# Side-chain swaps in an antibody Fv against sporulation initiation phosphotransferase F

The target was sporulation initiation phosphotransferase F from Bacteroidota.

Target sequence: MPKIKILYIDDEDINLRLFKINLEKKYQIFTAQNGVQGLEILAQESDIQIVVSDMRMPYMNGEEFISKAKEIYPNIVYYILSGFDITDKIQEFIEKGTIKKHFRKPFNLKEIGLELEKAVSH

Starting Fv, numbered sequentially along each chain: VH: EVQLVQSGAEVKKPGSSVKVSCKASGGTFSKAIISWVRQAPGQGLEWMGVIWLLIDFTNYAQKFQGRVTITADESTSTAYMELSSLRSEDTAVYYCARGKYLLGALQYWGQGTLVTVSS VL: NFMLTQPHSVSESPGKTVTISCTRSSGSIGDFPVQWYQQRPGSAPTTVIYENNKRPSGVPDRFSGSIDSSSNSASLTISGLKTEDEADYYCQSGDRRRLYMVFGGGTKLTVL

Structure prediction before any mutation:
């Protein structure tokens, strides 16, 4: 069975590497350094099922990225990571189902792994 | 096949603005990624900025930030570059070019538009 | 921002091989794919190499590209030089993080 495709977006290279190393045995991991590059990858890889996006990024923050991506690819499951509590916009996203869940940084790869298992099981 | 046809040559005075058009045919314009590149006489290629129509994204080279505006009109399949506060140093051939990826190879080029800035 | 530095000019005889260098000033040459363009007088540029070493359809296989991490540079190699190869050549790369494109200063190739 082909691995489920996941896109992870974070402007810090170390975070991209840690996410990929820890999850690539089970998933096919695509990484991007900003939201614009993330949208380019989504346009190229039509069968990405899950997107995890950092909140603070240059050019296009996670809220803006997810808003644009959801409009174009509504069936992808979206998550946000941030270093602080939920903003009003993130809360609206959760209430409307735009994102499934918000994770706090520093991120817990076990917690994220368990959530991803639930997302692909449904 | 993608083709890009630009507006004709212009002569401008210092301090004025110029708006160059780039009409596209072939390919899907609503998904286009179009860069503007200029070349002063006897000089090299200089990237000015890019527009990615699908996501309504623009970005400009730092040198031109504040003086350049790149736009598009999907109804006419035309991209535009406007450069304001013209100086004699802005005398150049201005190209539009289309690529498949953001900042990647520019596969299709317009014929170029000569803009001459003189008093 | 980084710069791409090319020699101002190179020359070589028909049938010989020339290599045009493109050195990146900061960051790694491998951080973004390198493209090469040919521009003849009075014409728009055309792509002769993309993604470091790939040729578009219609470009002869005597055109080749490479990158070298130790010198932090890319190279365009043209073997079997023909007089029609006389042109200006530009390398191009980009910055994924800040989303800008950079051209090299250009190299005038003369075929003597």
């Amino acid at each position: 069975m082909p691995k489920i495709k996941i896109l992870y977006i974070d402007d810090e290279d170390i975070n991209l590497r840690l996410f990929k190393i820890n999850l690539e045995k089970k998933y096919q991991i695509f990484t991007a350094q900003n939201g614009v590059q993330g949208l380019e990858i989504l346009a190229q890889e039509s069968d990405i099922q899950i997107v995890v996006s950092d909140m603070r990024m240059p050019y296009m923050n996670g809220e803006e990225f997810i808003s644009k991506a959801k409009e174009i690819y509504p069936n992808i499951v979206y998550y946000i990571l941030s270093g602080f509590d939920i903003t009003d916009k993130i809360q609206e996203f959760i209430e409307k189902g735009t994102i499934k869940k918000h994770f706090r940084k520093p991120f817990n790869l076990k917690e994220i792994g368990l959530e991803l298992e639930k997302a692909v099981s449904h | 096949e993608v083709q890009l046809v630009q507006s004709g040559a212009e002569v401008k005075k210092p301090g004025s603005s110029v708006k160059v058009s780039c009409k596209a045919s072939g390919g899907t314009f609503s998904k286009a990624i179009i860069s503007w590149v200029r070349q002063a006489p006897g000089q090299g290629l200089e990237w000015m900025g890019v527009i990615w129509l699908l996501i309504d994204f623009t970005n400009y080279a730092q040198k031109f930030q504040g003086r350049v505006t790149i736009t598009a009109d999907e109804s006419t399949s035309t991209a535009y570059m406007e450069l304001s506060s013209l100086r004699s140093e802005d005398t150049a051939v201005y190209y539009c070019a289309r690529g498949k990826y953001l900042l990647g190879a520019l596969q299709y080029w317009g014929q170029g538009t000569l803009v001459t800035v003189s008093s | 921002n980084f710069m791409l530095t090319q020699p101002h000019s190179v020359s070589e005889s028909p049938g010989k091989t020339v290599t045009i260098s493109c050195t990146r000033s900061s960051g790694s040459i491998g951080d973004f794919p390198v493209q090469w363009y040919q521009q003849r007088p009075g014409s728009a540029p055309t792509t002769v190499i993309y993604e470091n070493n790939k040729r578009p359809s219609g470009v002869p296989d005597r055109f080749s590209g490479s990158i070298d991490s130790s010198s932090n540079s890319a190279s365009l190699t043209i073997s079997g030089l023909k007089t029609e190869d006389e042109a200006d050549y530009y390398c191009q790369s980009g910055d994924r993080r800040r989303l800008y494109m950079v051209f090299g200063g250009g190299t005038k190739l003369t075929v003597l």

All structures and binding effects described here were predicted by computation, not measured in a laboratory.

## Round 1

Leucine went in place of both VH Tyr101, which lay against target Gln44, and VL Arg98, which made a backbone hydrogen bond to target Tyr59. The mutant was predicted to bind about as well as the starting design, and was not kept.

VH Leu101 touched target Glu40 and Gln44, while VL Leu98 kept the backbone bond and leaned on Tyr59. Neither original side chain seemed essential.

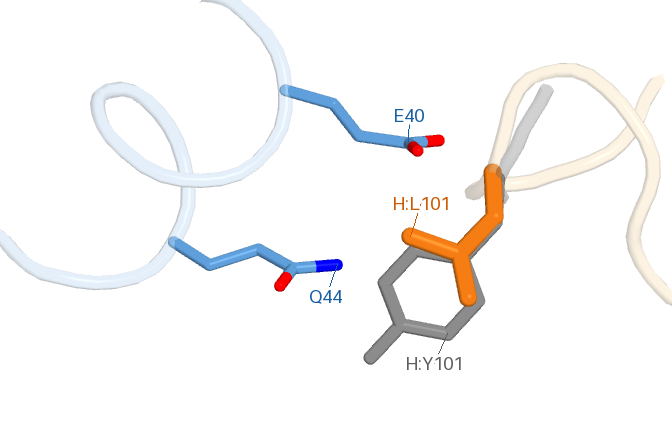
Leucine in place of VH Tyr101, with the old side chain gray, the new one orange, and target Glu40 and Gln44 blue. Only one of the repeated predictions is pictured each time, with dashes for its possible hydrogen bonds; the text goes by what most predictions agree on, which may be fewer bonds.

## Round 2

Glycine in place of VL Arg98, the backbone partner of target Tyr59, came with serine in place of VL Leu99, which rested on target Val36 and Tyr59. The prediction: a far worse binder than the start.

No reliable binding position emerged. Serine probably gave up hydrophobic contact, and glycine may have loosened the loop.

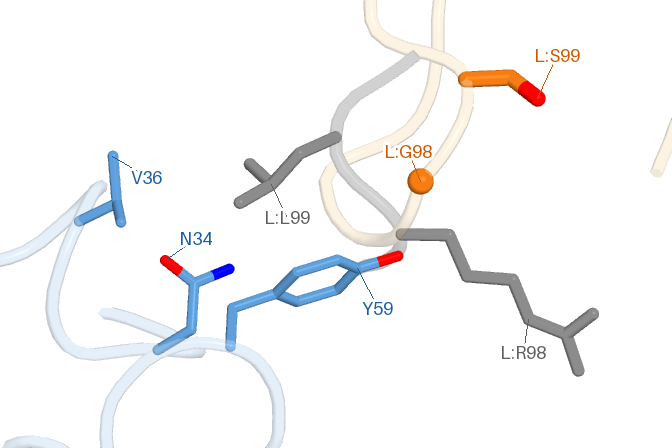
VL Gly98 and Ser99, overlaid on the earlier pose, with target Asn34, Val36 and Tyr59.

## Round 3

Isoleucine went in place of both VH Trp52, which covered target Val36, Leu39 and Glu40, and VH Asn59, which grazed target Tyr59. As modeled, the pair appeared to impair binding severely relative to the start.

The complex was uncertain, but isoleucine plausibly could not span the helical surface that the broad tryptophan ring had covered.

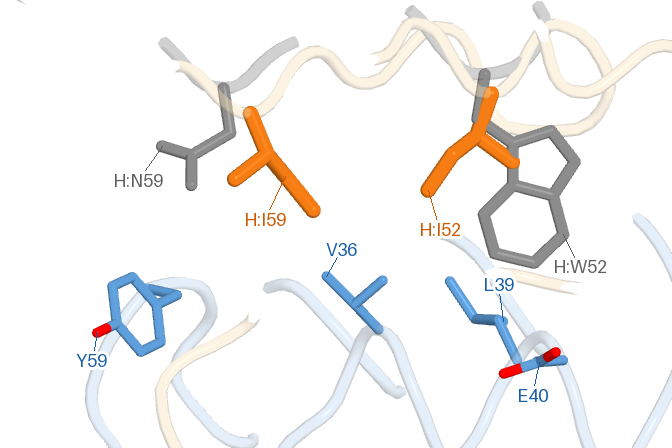
VH Ile52 and Ile59 with target Val36, Leu39, Glu40 and Tyr59.

## Round 4

Valine was tried in place of VH Asn59, at the edge of target Tyr59, and of VL Leu99, which contacted target Val36 and Tyr59. Against the target, this made for a worse predicted binder than the start.

The new contacts could not be trusted. Valine is hydrophobic but shorter than leucine, so VL position 99 may have lacked reach.

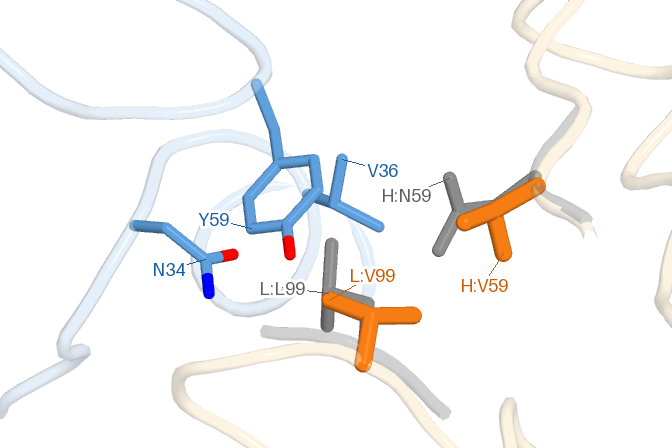
VH Val59 and VL Val99 with target Asn34, Val36 and Tyr59.

## Round 5

Arginine in place of VH Phe57, which sat on target Val36, accompanied asparagine in place of VL Arg98, backbone-bonded to target Tyr59. Introduced into the starting design, these swaps were a large predicted setback for binding.

The Fv found no convincing position. Putting a charge against nonpolar Val36 was the likelier cost, though neither swap was tested alone.

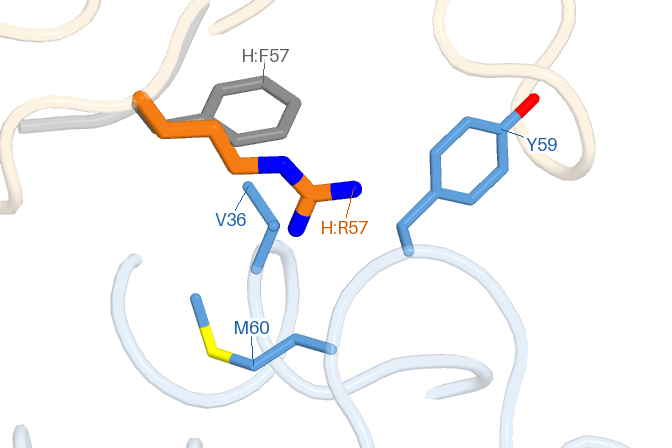
VH Arg57, overlaid on the earlier pose, with target Val36, Tyr59 and Met60.

## Round 6

Aspartate went in place of VH Ile55, which touched target Leu39 and made a backbone hydrogen bond to Lys68. Isoleucine went in place of VH Leu102, backbone-bonded to target Glu40. The mutant was expected to bind far less avidly than the start.

Its placement was doubtful. Burying aspartate beside Leu39 would be costly, and isoleucine, which branches near the backbone, may have disturbed the bond to Glu40.

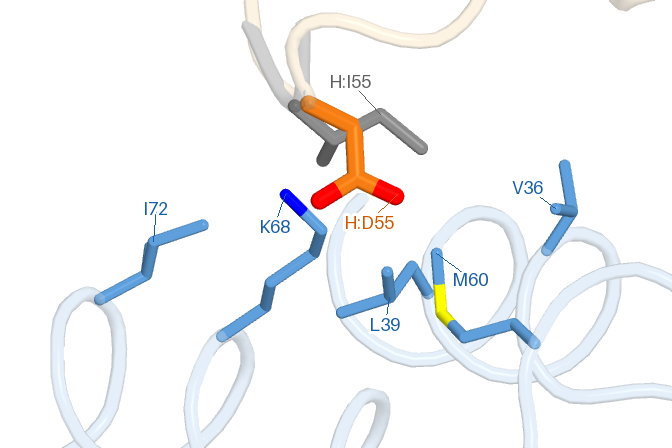
VH Asp55, overlaid on the earlier pose, with target Leu39, Lys68 and Ile72.

## Round 7

Tryptophan went in place of VL Arg97, which formed a salt bridge with target Asp13, and phenylalanine in place of VL Leu99, which met target Val36 and Tyr59. The computed result: a much worse binder than the start.

No dependable complex resulted. Tryptophan cannot form that salt bridge, and phenylalanine may have crowded the space that leucine filled.

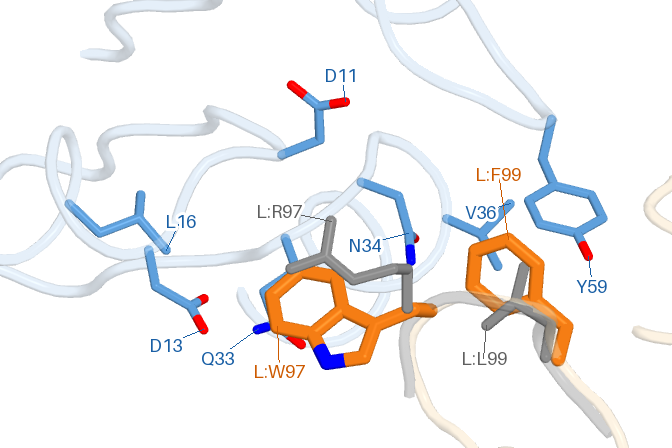
VL Trp97 and Phe99, overlaid on the earlier pose, with target Asp13, Val36 and Tyr59.

## Round 8

Arginine in place of VH Leu102 came with tyrosine in place of VL Arg98. The old residues made backbone hydrogen bonds to target Glu40 and Tyr59, respectively. In the model, the pair appeared to weaken binding greatly compared with the start.

The binding geometry was unresolved, leaving the cause unclear. Offering Glu40 a positive charge was apparently not enough.

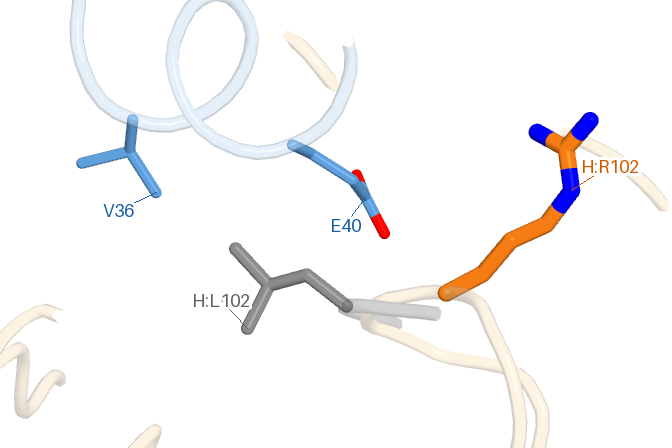
VH Arg102, overlaid on the earlier pose, with target Val36 and Glu40.

## Round 9

Serine went in place of VH Tyr101, which lay on target Gln44, and histidine in place of VL Arg98, backbone-bonded to target Tyr59. Together they made for a better predicted binder than the start, and this became the best design so far.

VH Ser101 only brushed target Glu40 and Gln44, and VL His98 kept the backbone bond. These contacts did not explain the gain.

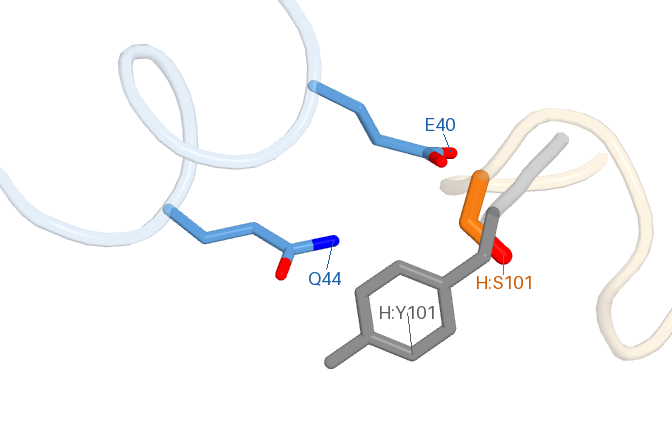
Serine in place of VH Tyr101, with target Glu40 and Gln44.

## Round 10

Isoleucine in place of VH Ser30 joined leucine in place of VH Lys31. Neither old residue touched the target consistently. Introduced into the best design so far, the swaps were a major setback for predicted binding.

The modeled complex was unreliable, and no direct contact accounted for the loss. Two hydrophobic side chains may have changed the shape of CDR-H1.

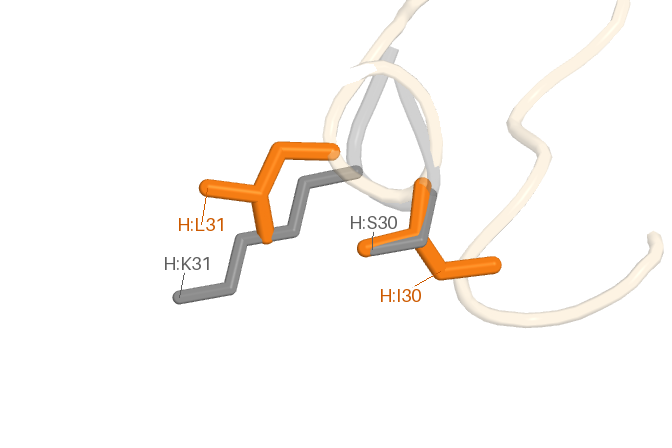
VH Ile30 and Leu31, with no target residue near enough to draw.

## Round 11

Valine went in place of VH Phe57, which rested on target Val36, and glycine in place of VH Ser101, which skimmed target Glu40 and Gln44. The mutant was predicted to bind much less avidly than the round 9 design.

It could not be placed with confidence. Losing the ring probably reduced hydrophobic packing, and glycine may have made CDR-H3 too flexible.

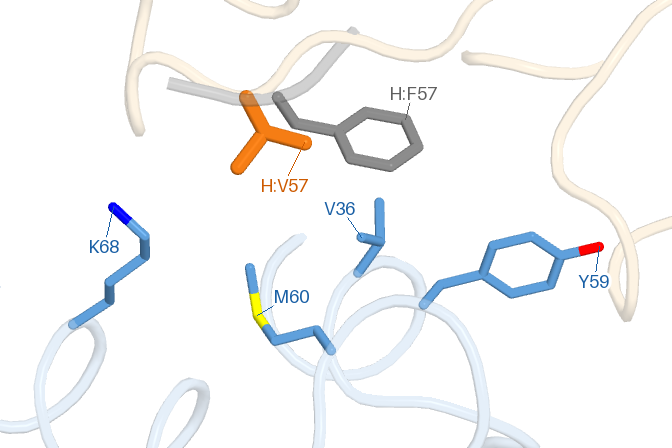
VH Val57 with target Val36, Tyr59, Met60 and Lys68.

## Round 12

Valine went in place of VH Ile55, the partner of target Leu39 and Lys68, and threonine in place of VH Phe57, over target Val36. The prediction: a far worse binder than the round 9 design.

No clear docking emerged. Both side chains shrank, which may have left the hydrophobic patch poorly covered.

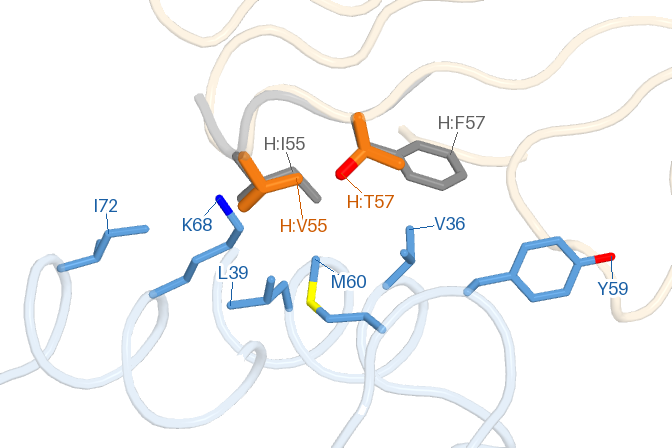
VH Val55 and Thr57, overlaid on the earlier pose, with target Val36, Leu39 and Lys68.

## Round 13

Tryptophan went in place of both VH Ile55 and VH Phe57, which lay against target Leu39 and Val36, respectively. As modeled, this appeared to impair binding sharply relative to the round 9 design.

The pose was again uncertain. Larger residues had fared poorly here, as had smaller and charged ones, suggesting that shape mattered as well as hydrophobicity.

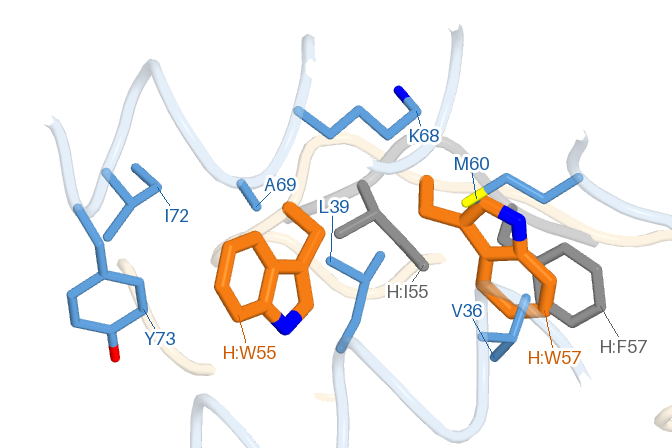
VH Trp55 and Trp57 with target Val36, Leu39, Met60, Lys68 and Ile72.

## Round 14

Isoleucine went in place of VH Asn59, which grazed target Tyr59, and tyrosine in place of VL Arg96, by now only lightly touching target Gln33, Asn34 and Gln37. This made for a better predicted binder than the round 9 design, and both swaps were carried forward.

VH Ile59 made no lasting contact. VL Tyr96 made a backbone hydrogen bond to target Asn34, lay against Gln37 and Glu40, and hydrogen-bonded to Glu40. Its ring and hydroxyl may have suited this polar surface, although its effect was not isolated. The tolerance of VH Ile59 pointed to losing VH Trp52 as the main cost in round 3.

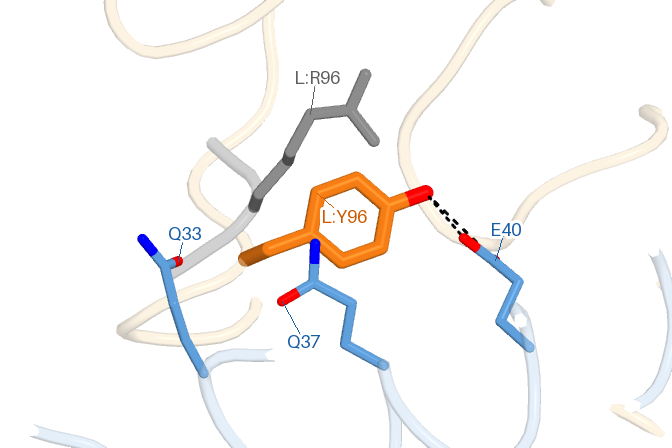
Tyrosine in place of VL Arg96, with target Gln33, Gln37 and Glu40.

## Round 15

Phenylalanine went in place of VH Leu103, which had no consistent target contact, and arginine returned in place of VL Tyr96, the partner of target Asn34, Gln37 and Glu40. Introduced into the round 14 design, the pair was a predicted improvement for binding and was kept.

VH Phe103 also lacked steady contact, and VL Arg96 retained the Asn34 and Gln37 contacts but not those to Glu40. Elsewhere, VH Leu102 settled against target Glu40, and VL Arg97 gained a backbone hydrogen bond to target Asn34. The benefit may have come indirectly, through a shift in the loops.

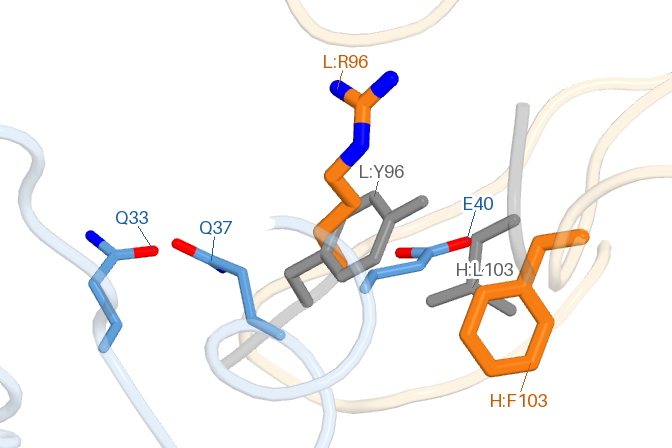
VL Arg96 and VH Phe103 with target Gln33, Gln37 and Glu40.

## What the predictions favored

Round 15 gave the best design overall, predicted to bind far better than the start and with a confidently modeled interface. It carried VH Ile59, Ser101 and Phe103, and VL His98.

Final sequence: VH: EVQLVQSGAEVKKPGSSVKVSCKASGGTFSKAIISWVRQAPGQGLEWMGVIWLLIDFTIYAQKFQGRVTITADESTSTAYMELSSLRSEDTAVYYCARGKSLFGALQYWGQGTLVTVSS VL: NFMLTQPHSVSESPGKTVTISCTRSSGSIGDFPVQWYQQRPGSAPTTVIYENNKRPSGVPDRFSGSIDSSSNSASLTISGLKTEDEADYYCQSGDRRHLYMVFGGGTKLTVL

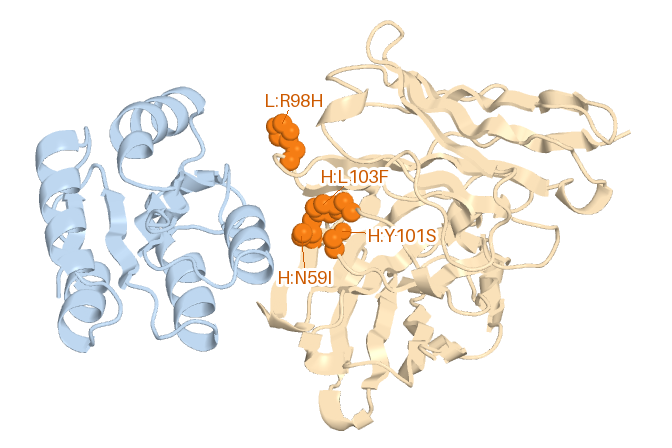
The final complex, with the target pale blue, the binder pale orange, and side chains that differ from the start as orange spheres.

The predictions favored closely fitted hydrophobic side chains over the target's nonpolar patch. Aromatic VH Trp52 covered target Leu39 and Glu40, and VH Phe57 covered Val36 and Met60. Aliphatic VH Leu54, VH Ile55 and VL Leu99 met target Ile72, Leu39, and the Val36 and Tyr59 pair, respectively.

Around that patch, they favored positively charged VL Arg97, which paired with target Asp13 and hydrogen-bonded to the backbone of Asp11. Backbone hydrogen bonds tied VH Ile55 and Asp56 to target Lys68, VH Leu102 to target Glu40, and VL Arg96 and Arg97 to target Asn34.

Swaps came in pairs, so individual preferences remained inferences. The models disfavored variants that shrank, enlarged or charged the hydrophobic contacts, removed the salt bridge, put glycine in contacting loops, or made CDR-H1 more hydrophobic. They favored preserving the core and varying the residues at its edge.